The target is a cupin from Alcaligenaceae, possibly a single domain of the protein: MTIQKFAQLEVPGLLGEKEVHPGSLGDVKAETRSLDVTIANRPGCETGFWECTPGSFPRTIKSGEIMHILAGAGSFQPEDGDKVNFAAGDTLFFPADTRGLWEIRETVRKLYVMV

The starting design was a 70-residue minibinder: NNEREERRRYMAQLIDDIRILERLIARALEDGSKSDAEIAQLRSDLRELKRRLARAARGESEYPDYYDIH

Predicted complex (target, then binder):
């Protein structure tokens, strides 16, 4: 087994093909790219890197998620509670079944871990 | 078969998204937390989602892999 290292300057070049976010709203369509990371002997651990260009989309976070924002800025407006603004350096902890509206203002890159 | 399953999943996601916007609008109207312009935008977005759902129900759209965004 080997330790996998991802230097953050290299991550954008490792992301997959750009795709339109299917829930994207309005004239400016958010586009996403991702790199899923497999941890040996942990096939159920969904983790990796994700980028999303500016746009807005609703989202249900079904299983819970840890997000560390590596770049960019935006907000999440939950159905219940106050809008959460975030920027590079922030870490967000989402309970299962969190529902709300994402607004990405500056292209976001994040490390995600599904819990 | 696979296409029918993809359509069902996509329509389910659209219904979920519609509910989110409906709840955000209802809350904003109830507590006065958003401007008229913000509410108008949410209503426009809600209409867009309803149009997408109608097209999917008629089989007139592609069914992107609508999985959880990380």
């Amino acid at each position: 087994m080997t330790i996998q290292k991802f230097a953050q300057l290299e991550v954008p070049g490792l992301l997959g093909e750009k795709e339109v976010h299917p829930g994207s709203l309005g004239d400016v369509k958010a586009e996403t790219r991702s790199l899923d990371v497999t941890i040996a002997n942990r096939p159920g651990c969904e983790t990796g890197f994700w980028e999303c260009t500016p746009g807005s989309f609703p989202r249900t976070i079904k299983s819970g998620e840890i997000m560390h924002i590596l770049a960019g800025a935006g907000s999440f407006q939950p159905e219940d509670g106050d809008k959460v603004n975030f920027a590079a350096g922030d870490t967000l902890f989402f309970p299962a079944d969190t529902r709300g509206l994402w607004e990405i203002r500056e292209t976001v890159r994040k490390l995600y871990v599904m819990v | 078969n696979n296409e029918r399953e993809e359509r069902r999943r996509y329509m389910a996601q659209l219904i979920d998204d519609i509910r989110i916007l409906e709840r955000l609008i209802a809350r904003a109207l109830e507590d006065g937390s958003k401007s008229d312009a913000e509410i108008a935008q949410l209503r426009s977005d809600l209409r867009e989602l309803k149009r997408r759902l109608a097209r999917a129900a008629r089989g007139e759209s592609e069914y992107p892999d609508y999985y959880d965004i990380h």

The site spanned several target strands and their neighbouring loops. On binder helix 1, D17, I20, R23, L24 and R27 lay across the region around target P58, E79 and L101. On helix 2, D45, E48, L49 and R52 faced the target loop running from P22 to K29. The binder's C-terminal tail passed target P22 and R59 to reach K110 and Y112.

All structures and verdicts on binding here come from computation, not experiment. Each design was compared with its parent, the best design up to that point.

## Design 1: Y67E

Y67, in the binder's tail, had no stable contact with the target. Replacing it with glutamate was predicted to be neutral, and the parent was retained. E67 found no steady partner either. Elsewhere, binder E48 lost its hydrogen bond to the target G26 backbone and its salt bridge with K29, which suggests that those links contributed little.

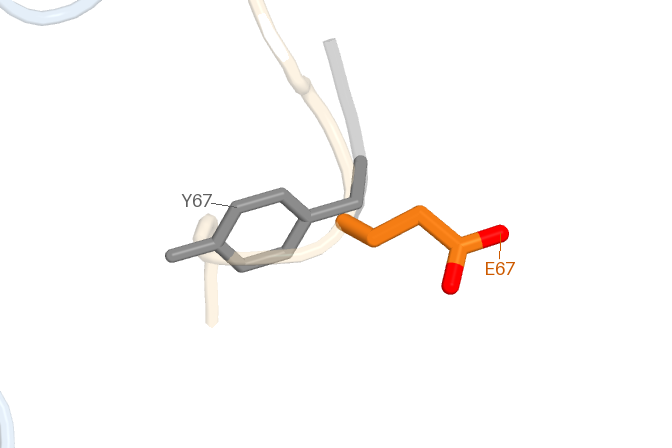
Y67E is shown with the old side chain gray and the new one orange; target residues, blue in close-ups, are too distant to appear here. Each close-up shows one of several predicted models, with close polar atoms joined by dashes; some don't hold up in repeat predictions, and the text doesn't count them.

## Design 2: I69V

Binder I69 rested against target H21 and R59 and made a backbone hydrogen bond to R59. Shortening it to valine was expected to make no real difference, so isoleucine stayed. V69 only grazed target W50 and R59, and binder E48 again lost its polar links. The isoleucine's contacts were apparently dispensable in this arrangement of the tail.

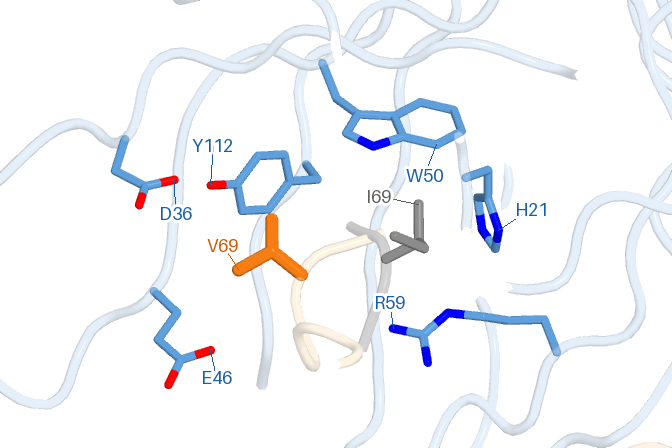
I69V is shown among target residues including H21, W50 and R59.

## Design 3: R23M

On binder helix 1, R23 lay against target E79 and formed a salt bridge with it. The methionine substitution was predicted to be neutral and was set aside. The uncharged M23 kept only a glancing contact with E79. Surface salt bridges compete with water and often yield little net energy, which may explain the tolerance.

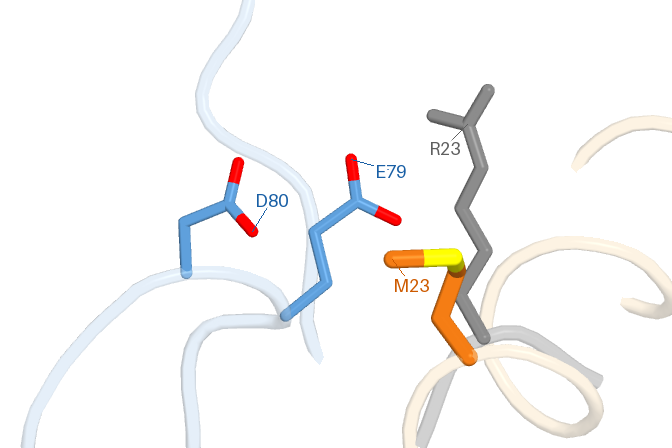
R23M appears beside target E79 and D80.

## Design 4: D68S

Serine replaced binder D68, a tail residue with no lasting target contact. The substitution was predicted to be beneficial, and this design became the parent.

S68 itself only brushed target R59, but its neighbours changed. Binder Y66 gained contact with target H21 and a backbone hydrogen bond to R59, and binder Y67 hydrogen-bonded to target T60, although binder I69 lost its contact with H21. A small, uncharged residue probably let the tail settle more favorably. A substitution can thus matter through the residues around it.

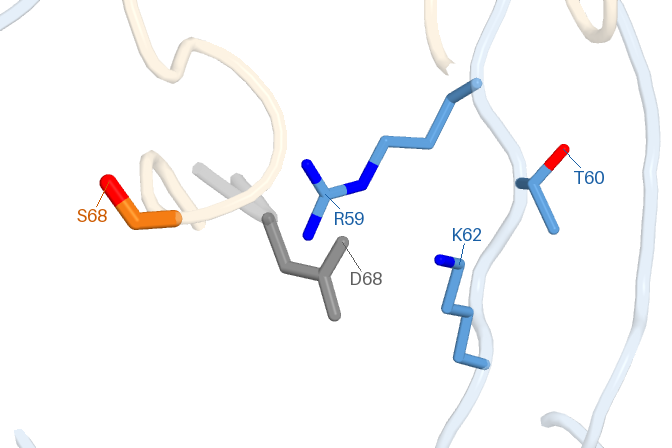
D68S is shown with target R59, T60 and K62.

## Design 5: D17Y

D17, on binder helix 1, sat against target P58. Tyrosine in its place was expected to hurt and was not kept. Y17 reached target P22 and G23 as well as P58. Despite further new contacts from binder Y10 and D16, binder P64 lost target P22, Y66 lost target G23 and L24 lost target Q77. The large ring may have competed with the tail for the same loop.

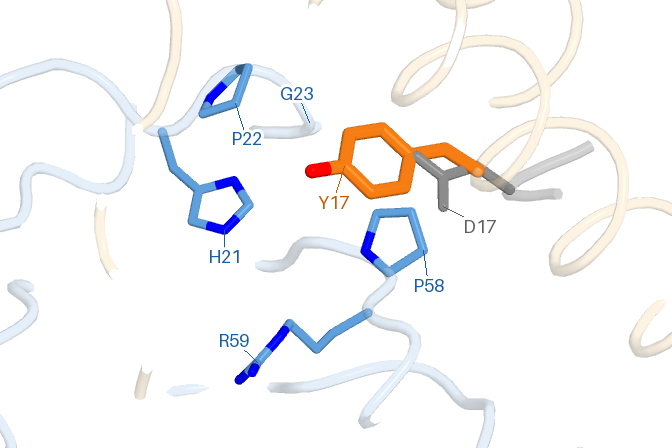
D17Y is shown near target residues including P22, G23 and P58.

## Design 6: L49V

L49, on binder helix 2, made a hydrophobic contact with target L25. With valine there, the prediction was neutral, leaving the parent in place. The shorter side chain scarcely reached L25, and binder Y66 lost its backbone hydrogen bond to target R59. Close packing between the leucines therefore seemed a minor part of the interface.

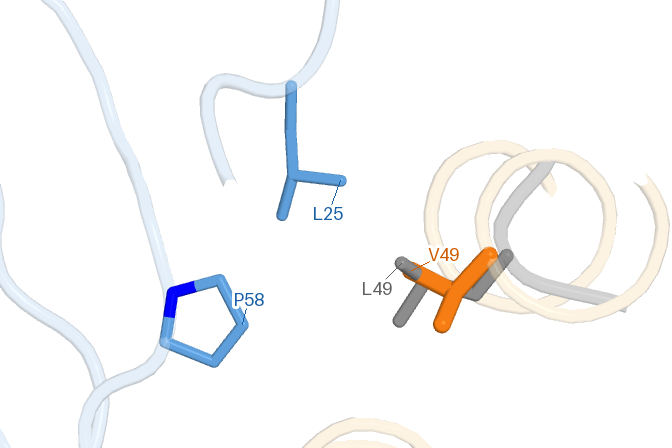
L49V appears with target L25 and P58.

## Design 7: R19E

Binder R19, on helix 1, had only a marginal contact with target E79. Reversing its charge was expected neither to help nor to hurt, and arginine remained. E19 formed a salt bridge with target R99, as did binder D16, while binder I20 lost contact with target E79. The new charge pairs may have done no more than offset that loss and the cost of shedding water.

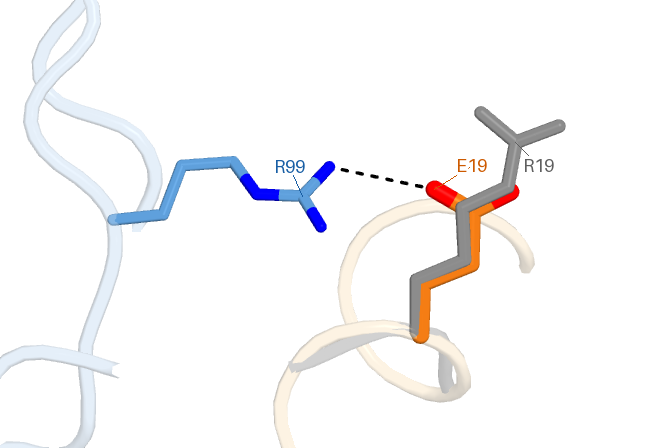
R19E is shown next to target R99.

## Design 8: I20L

I20, on binder helix 1, was nestled among target P58, E79, R99 and G100. Its isomer leucine was expected to help, and I20L joined D68S in the parent.

L20 kept E79, R99 and G100 but gave up P58. Binder D16 gained a salt bridge with target R99, and binder R23 switched its salt bridge from target E79 to D80. In the tail, Y67 came to rest against target R59, while Y66 lost its links to target H21 and R59. Leucine branches farther from the backbone than isoleucine and generally suits helices better, so it may have seated the helix more comfortably. The accompanying shifts occurred together, and none can be credited alone.

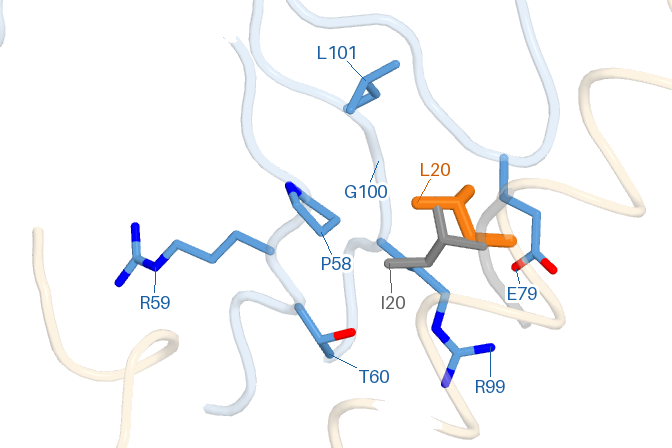
I20L is shown amid target residues including P58, E79, R99 and G100.

## Design 9: H70R

The binder's terminal H70 lay against target W50, Y112 and M114, with a backbone hydrogen bond to K110. Arginine was predicted to be deleterious and was rejected. R70 kept W50, Y112 and K110 and added a salt bridge with target E46 and a backbone hydrogen bond to R59. However, it lost M114, binder I69 lost target W50, and binder R52 lost its hydrogen bond to target P22. A compact ring probably suited this largely aromatic patch better than a long, charged chain.

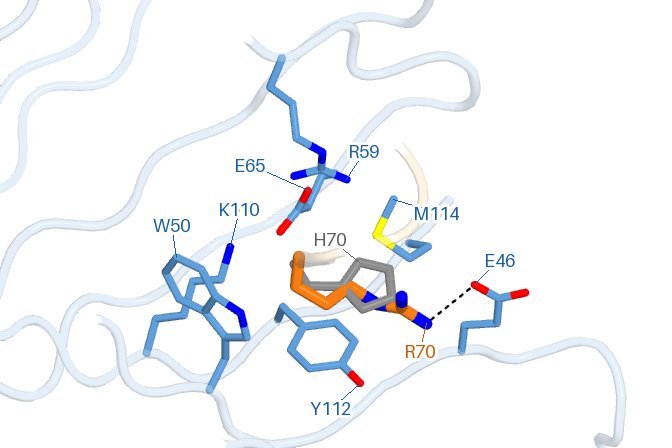
H70R appears with target residues including E46, W50, Y112 and M114.

## Design 10: D45F

On binder helix 2, D45 touched target L25. Exchanging it for phenylalanine was predicted to be neutral, so the parent stood. F45 spread across target L25, G26, S56 and L101, and binder E48 recovered its links to target G26 and K29. A ring near leucines is chemically reasonable, and the contacts do not explain why it brought no advantage.

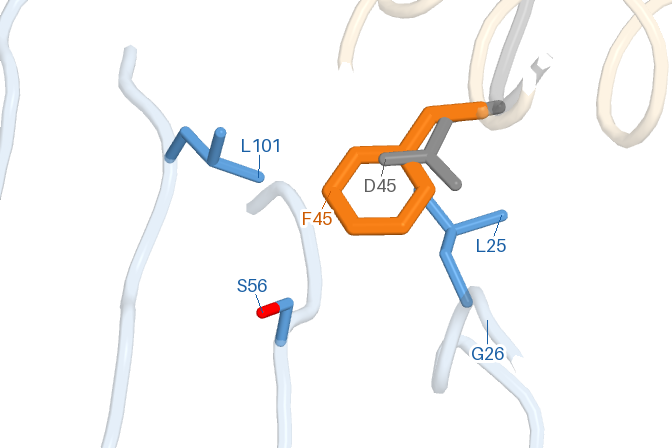
D45F is shown with target L25, G26, S56 and L101.

## Design 11: Y66I

Y66, in the binder's tail, covered target P22 and G23. Isoleucine was expected to hurt, and tyrosine was retained. I66 merely skimmed target H21, P22 and G23, and binder I69 came away from target P22 and W50. Proline and glycine offer a shallow surface that tyrosine can lie along, and the shorter, branched side chain seemingly could not hold the tail there as well.

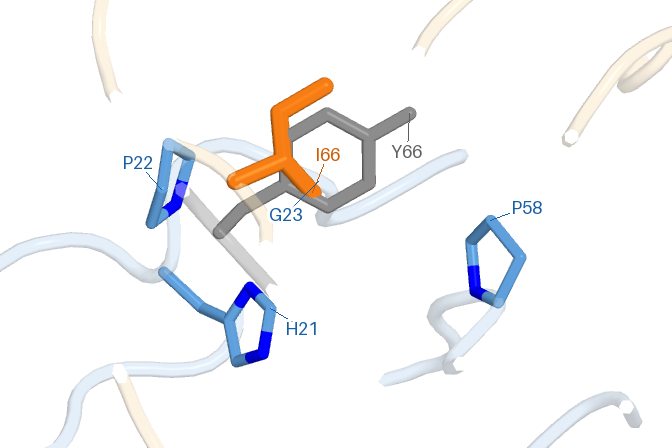
Y66I appears alongside target H21, P22, G23 and P58.

## Design 12: L24P

Binder L24, on helix 1, contacted target Q77, E79 and L101. Proline was predicted to be strongly deleterious and was discarded. The variant could not be placed reliably on the target, so no new contacts could be assigned. Proline lacks the amide hydrogen needed for helical hydrogen bonding, and it probably distorted the helix while also removing the leucine's packing.

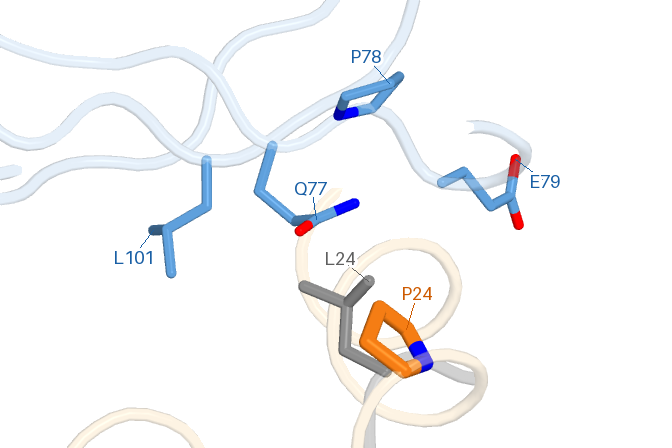
L24P, laid onto the parent's pose, is shown with target Q77, P78, E79 and L101.

## Design 13: R27I

R27, on binder helix 1, hydrogen-bonded to the backbone of target P78, E79 and G81. Substituting isoleucine left the prediction essentially unchanged, and the parent was kept. The I27 side chain could form none of those bonds and only just reached E79. Bonds at this position may have been easily replaced by bonds to water.

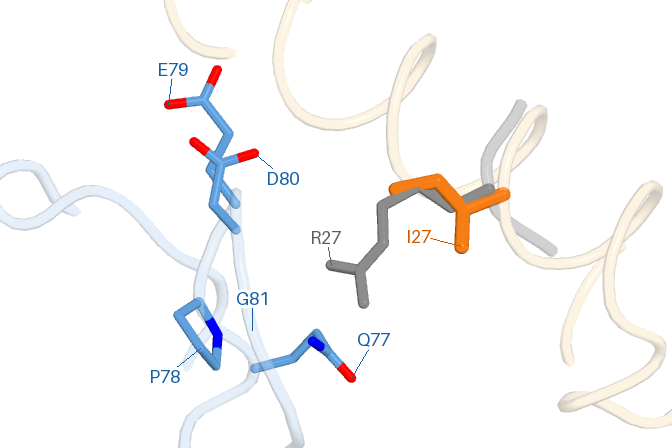
R27I is shown beside the target segment from Q77 to G81.

## Design 14: Y66F

Phenylalanine removed just the hydroxyl from binder Y66, which lay over target P22 and G23. The substitution was expected to hurt severely and was not adopted. F66 kept P22 but lost G23. Binder Y67 lost its packing against target R59 and T60, and binder R52 its hydrogen bond to P22, although binder K34 gained one to target Q77.

Together with Y66I, this suggests that the tail's placement depended on tyrosine specifically. The parent showed no hydrogen bond from that hydroxyl to the target, however, and the contacts leave unclear why phenylalanine fared worse than isoleucine.

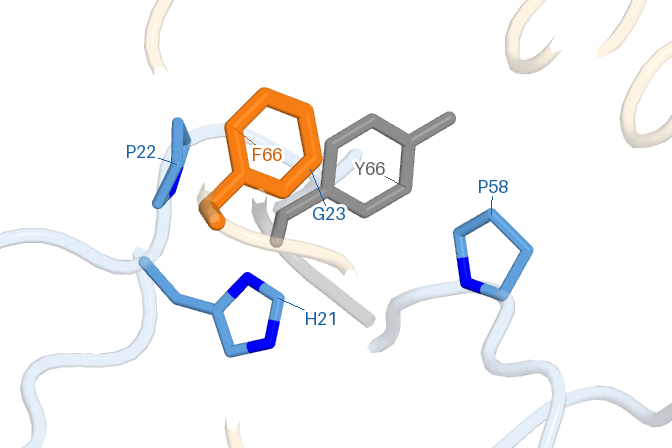
Y66F is shown with target H21, P22, G23 and P58.

## Design 15: R27Q

Glutamine replaced binder R27, the hydrogen-bond donor to the backbone of target P78, E79 and G81. The predicted effect was neutral, and the substitution was not carried forward. Q27 retained only the bond to E79. As with isoleucine, the result implied that the arginine's full network was unnecessary.

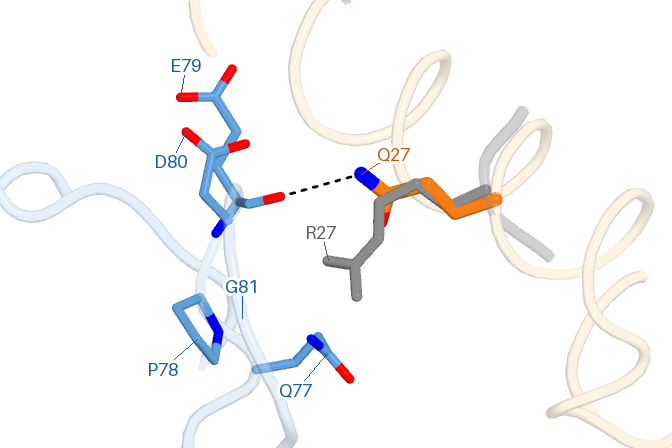
R27Q appears near target Q77 through G81.

## Design 16: D17M

Binder D17, which touched target P58, was changed to methionine. This was predicted to be highly deleterious, so aspartate stayed. M17 still met P58, now joined by binder L20, and binder Y66 gained a hydrogen bond to the target P22 backbone. Yet binder Y67 lost its backbone hydrogen bond to target R59, and H70 lost target M114.

Both tyrosine and methionine added bulk and removed a negative charge near target R59, so a short acidic residue may fit best here. The contacts alone do not account for the size of the penalty.

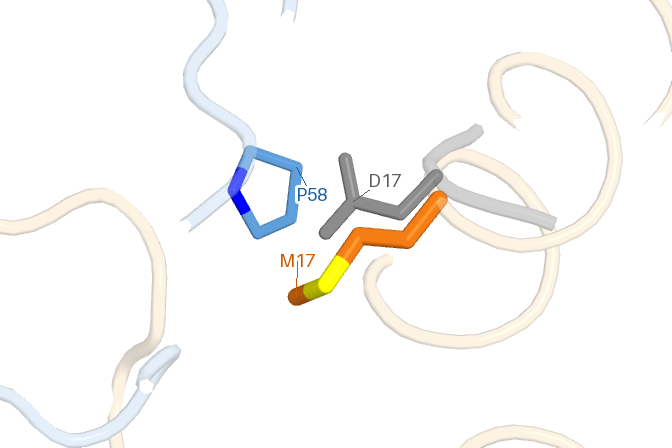
D17M is shown beside target P58.

## Design 17: R52Y

R52, on binder helix 2, hydrogen-bonded to the backbone of target P22 and S24, despite lying near the like-charged target K29. Tyrosine was expected to hurt, and the parent was retained. Y52 leaned against P22 without those bonds, and the binder shifted on the target. Binder R9 and Q13 found new partners, while D16, D17 and R23 lost contacts with target R99, P58 and E79, respectively. The arginine's bonds probably helped set the binder's orientation.

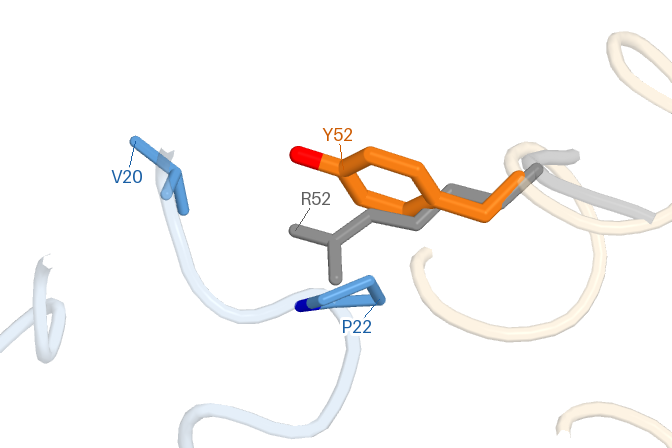
R52Y is shown with target V20 and P22, with the parent laid onto the new pose.

## Design 18: R27K

Lysine preserved the charge of binder R27, which bonded to the backbone of target P78, E79 and G81. The substitution was predicted to be neutral and did not displace the parent. K27 bonded only to G81, and binder R23 regained its salt bridge with target E79. With nonpolar, polar and basic replacements all tolerated, position 27 appeared to contribute little.

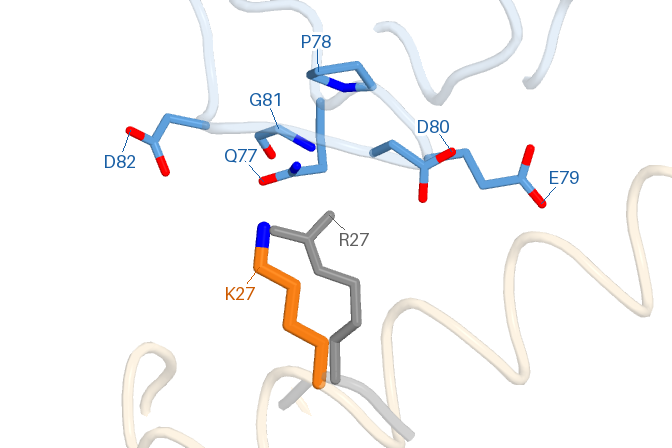
R27K appears with the target segment from Q77 to D82.

## What the target favors

The best design was D68S/I20L, which had a confidently modelled interface and was predicted to bind better than the starting design: NNEREERRRYMAQLIDDIRLLERLIARALEDGSKSDAEIAQLRSDLRELKRRLARAARGESEYPDYYSIH

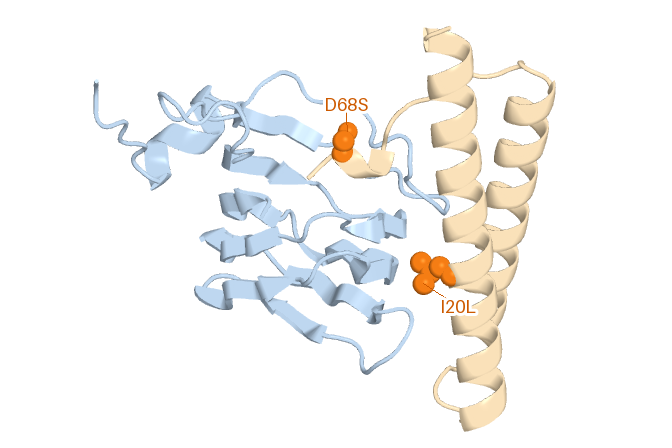
The final complex is shown with the target pale blue, the binder pale orange and the side chains changed by D68S/I20L as orange spheres.

The predictions favor a binder that holds both a helix and its tail against this cupin. On helix 1, they favor leucine over isoleucine at position 20, against target E79, R99 and G100. They also support keeping binder L24 beside target Q77 and L101, although only proline was tried there. Binder position 17 did better with a short aspartate than with bulkier, uncharged residues. On helix 2, arginine at position 52, bonding to the backbone of the target's P22 loop, was preferred to tyrosine.

In the tail, the predictions favor tyrosine at position 66 over target P22 and G23, serine rather than aspartate at 68, and histidine rather than arginine at 70, against target W50, Y112 and M114. Binder positions 19, 23, 27, 45 and 49 tolerated the substitutions tried. So did 67 and 69, but only the starting tail was tested, before its contacts changed.

The substitutions to avoid are proline within helix 1, bulk at position 17, and loss of the tyrosine at 66 or the backbone-binding arginine at 52. Extra salt bridges or broader contact did not by themselves improve predicted binding, and several designs that gained contacts while losing others along the tail were expected to bind less well.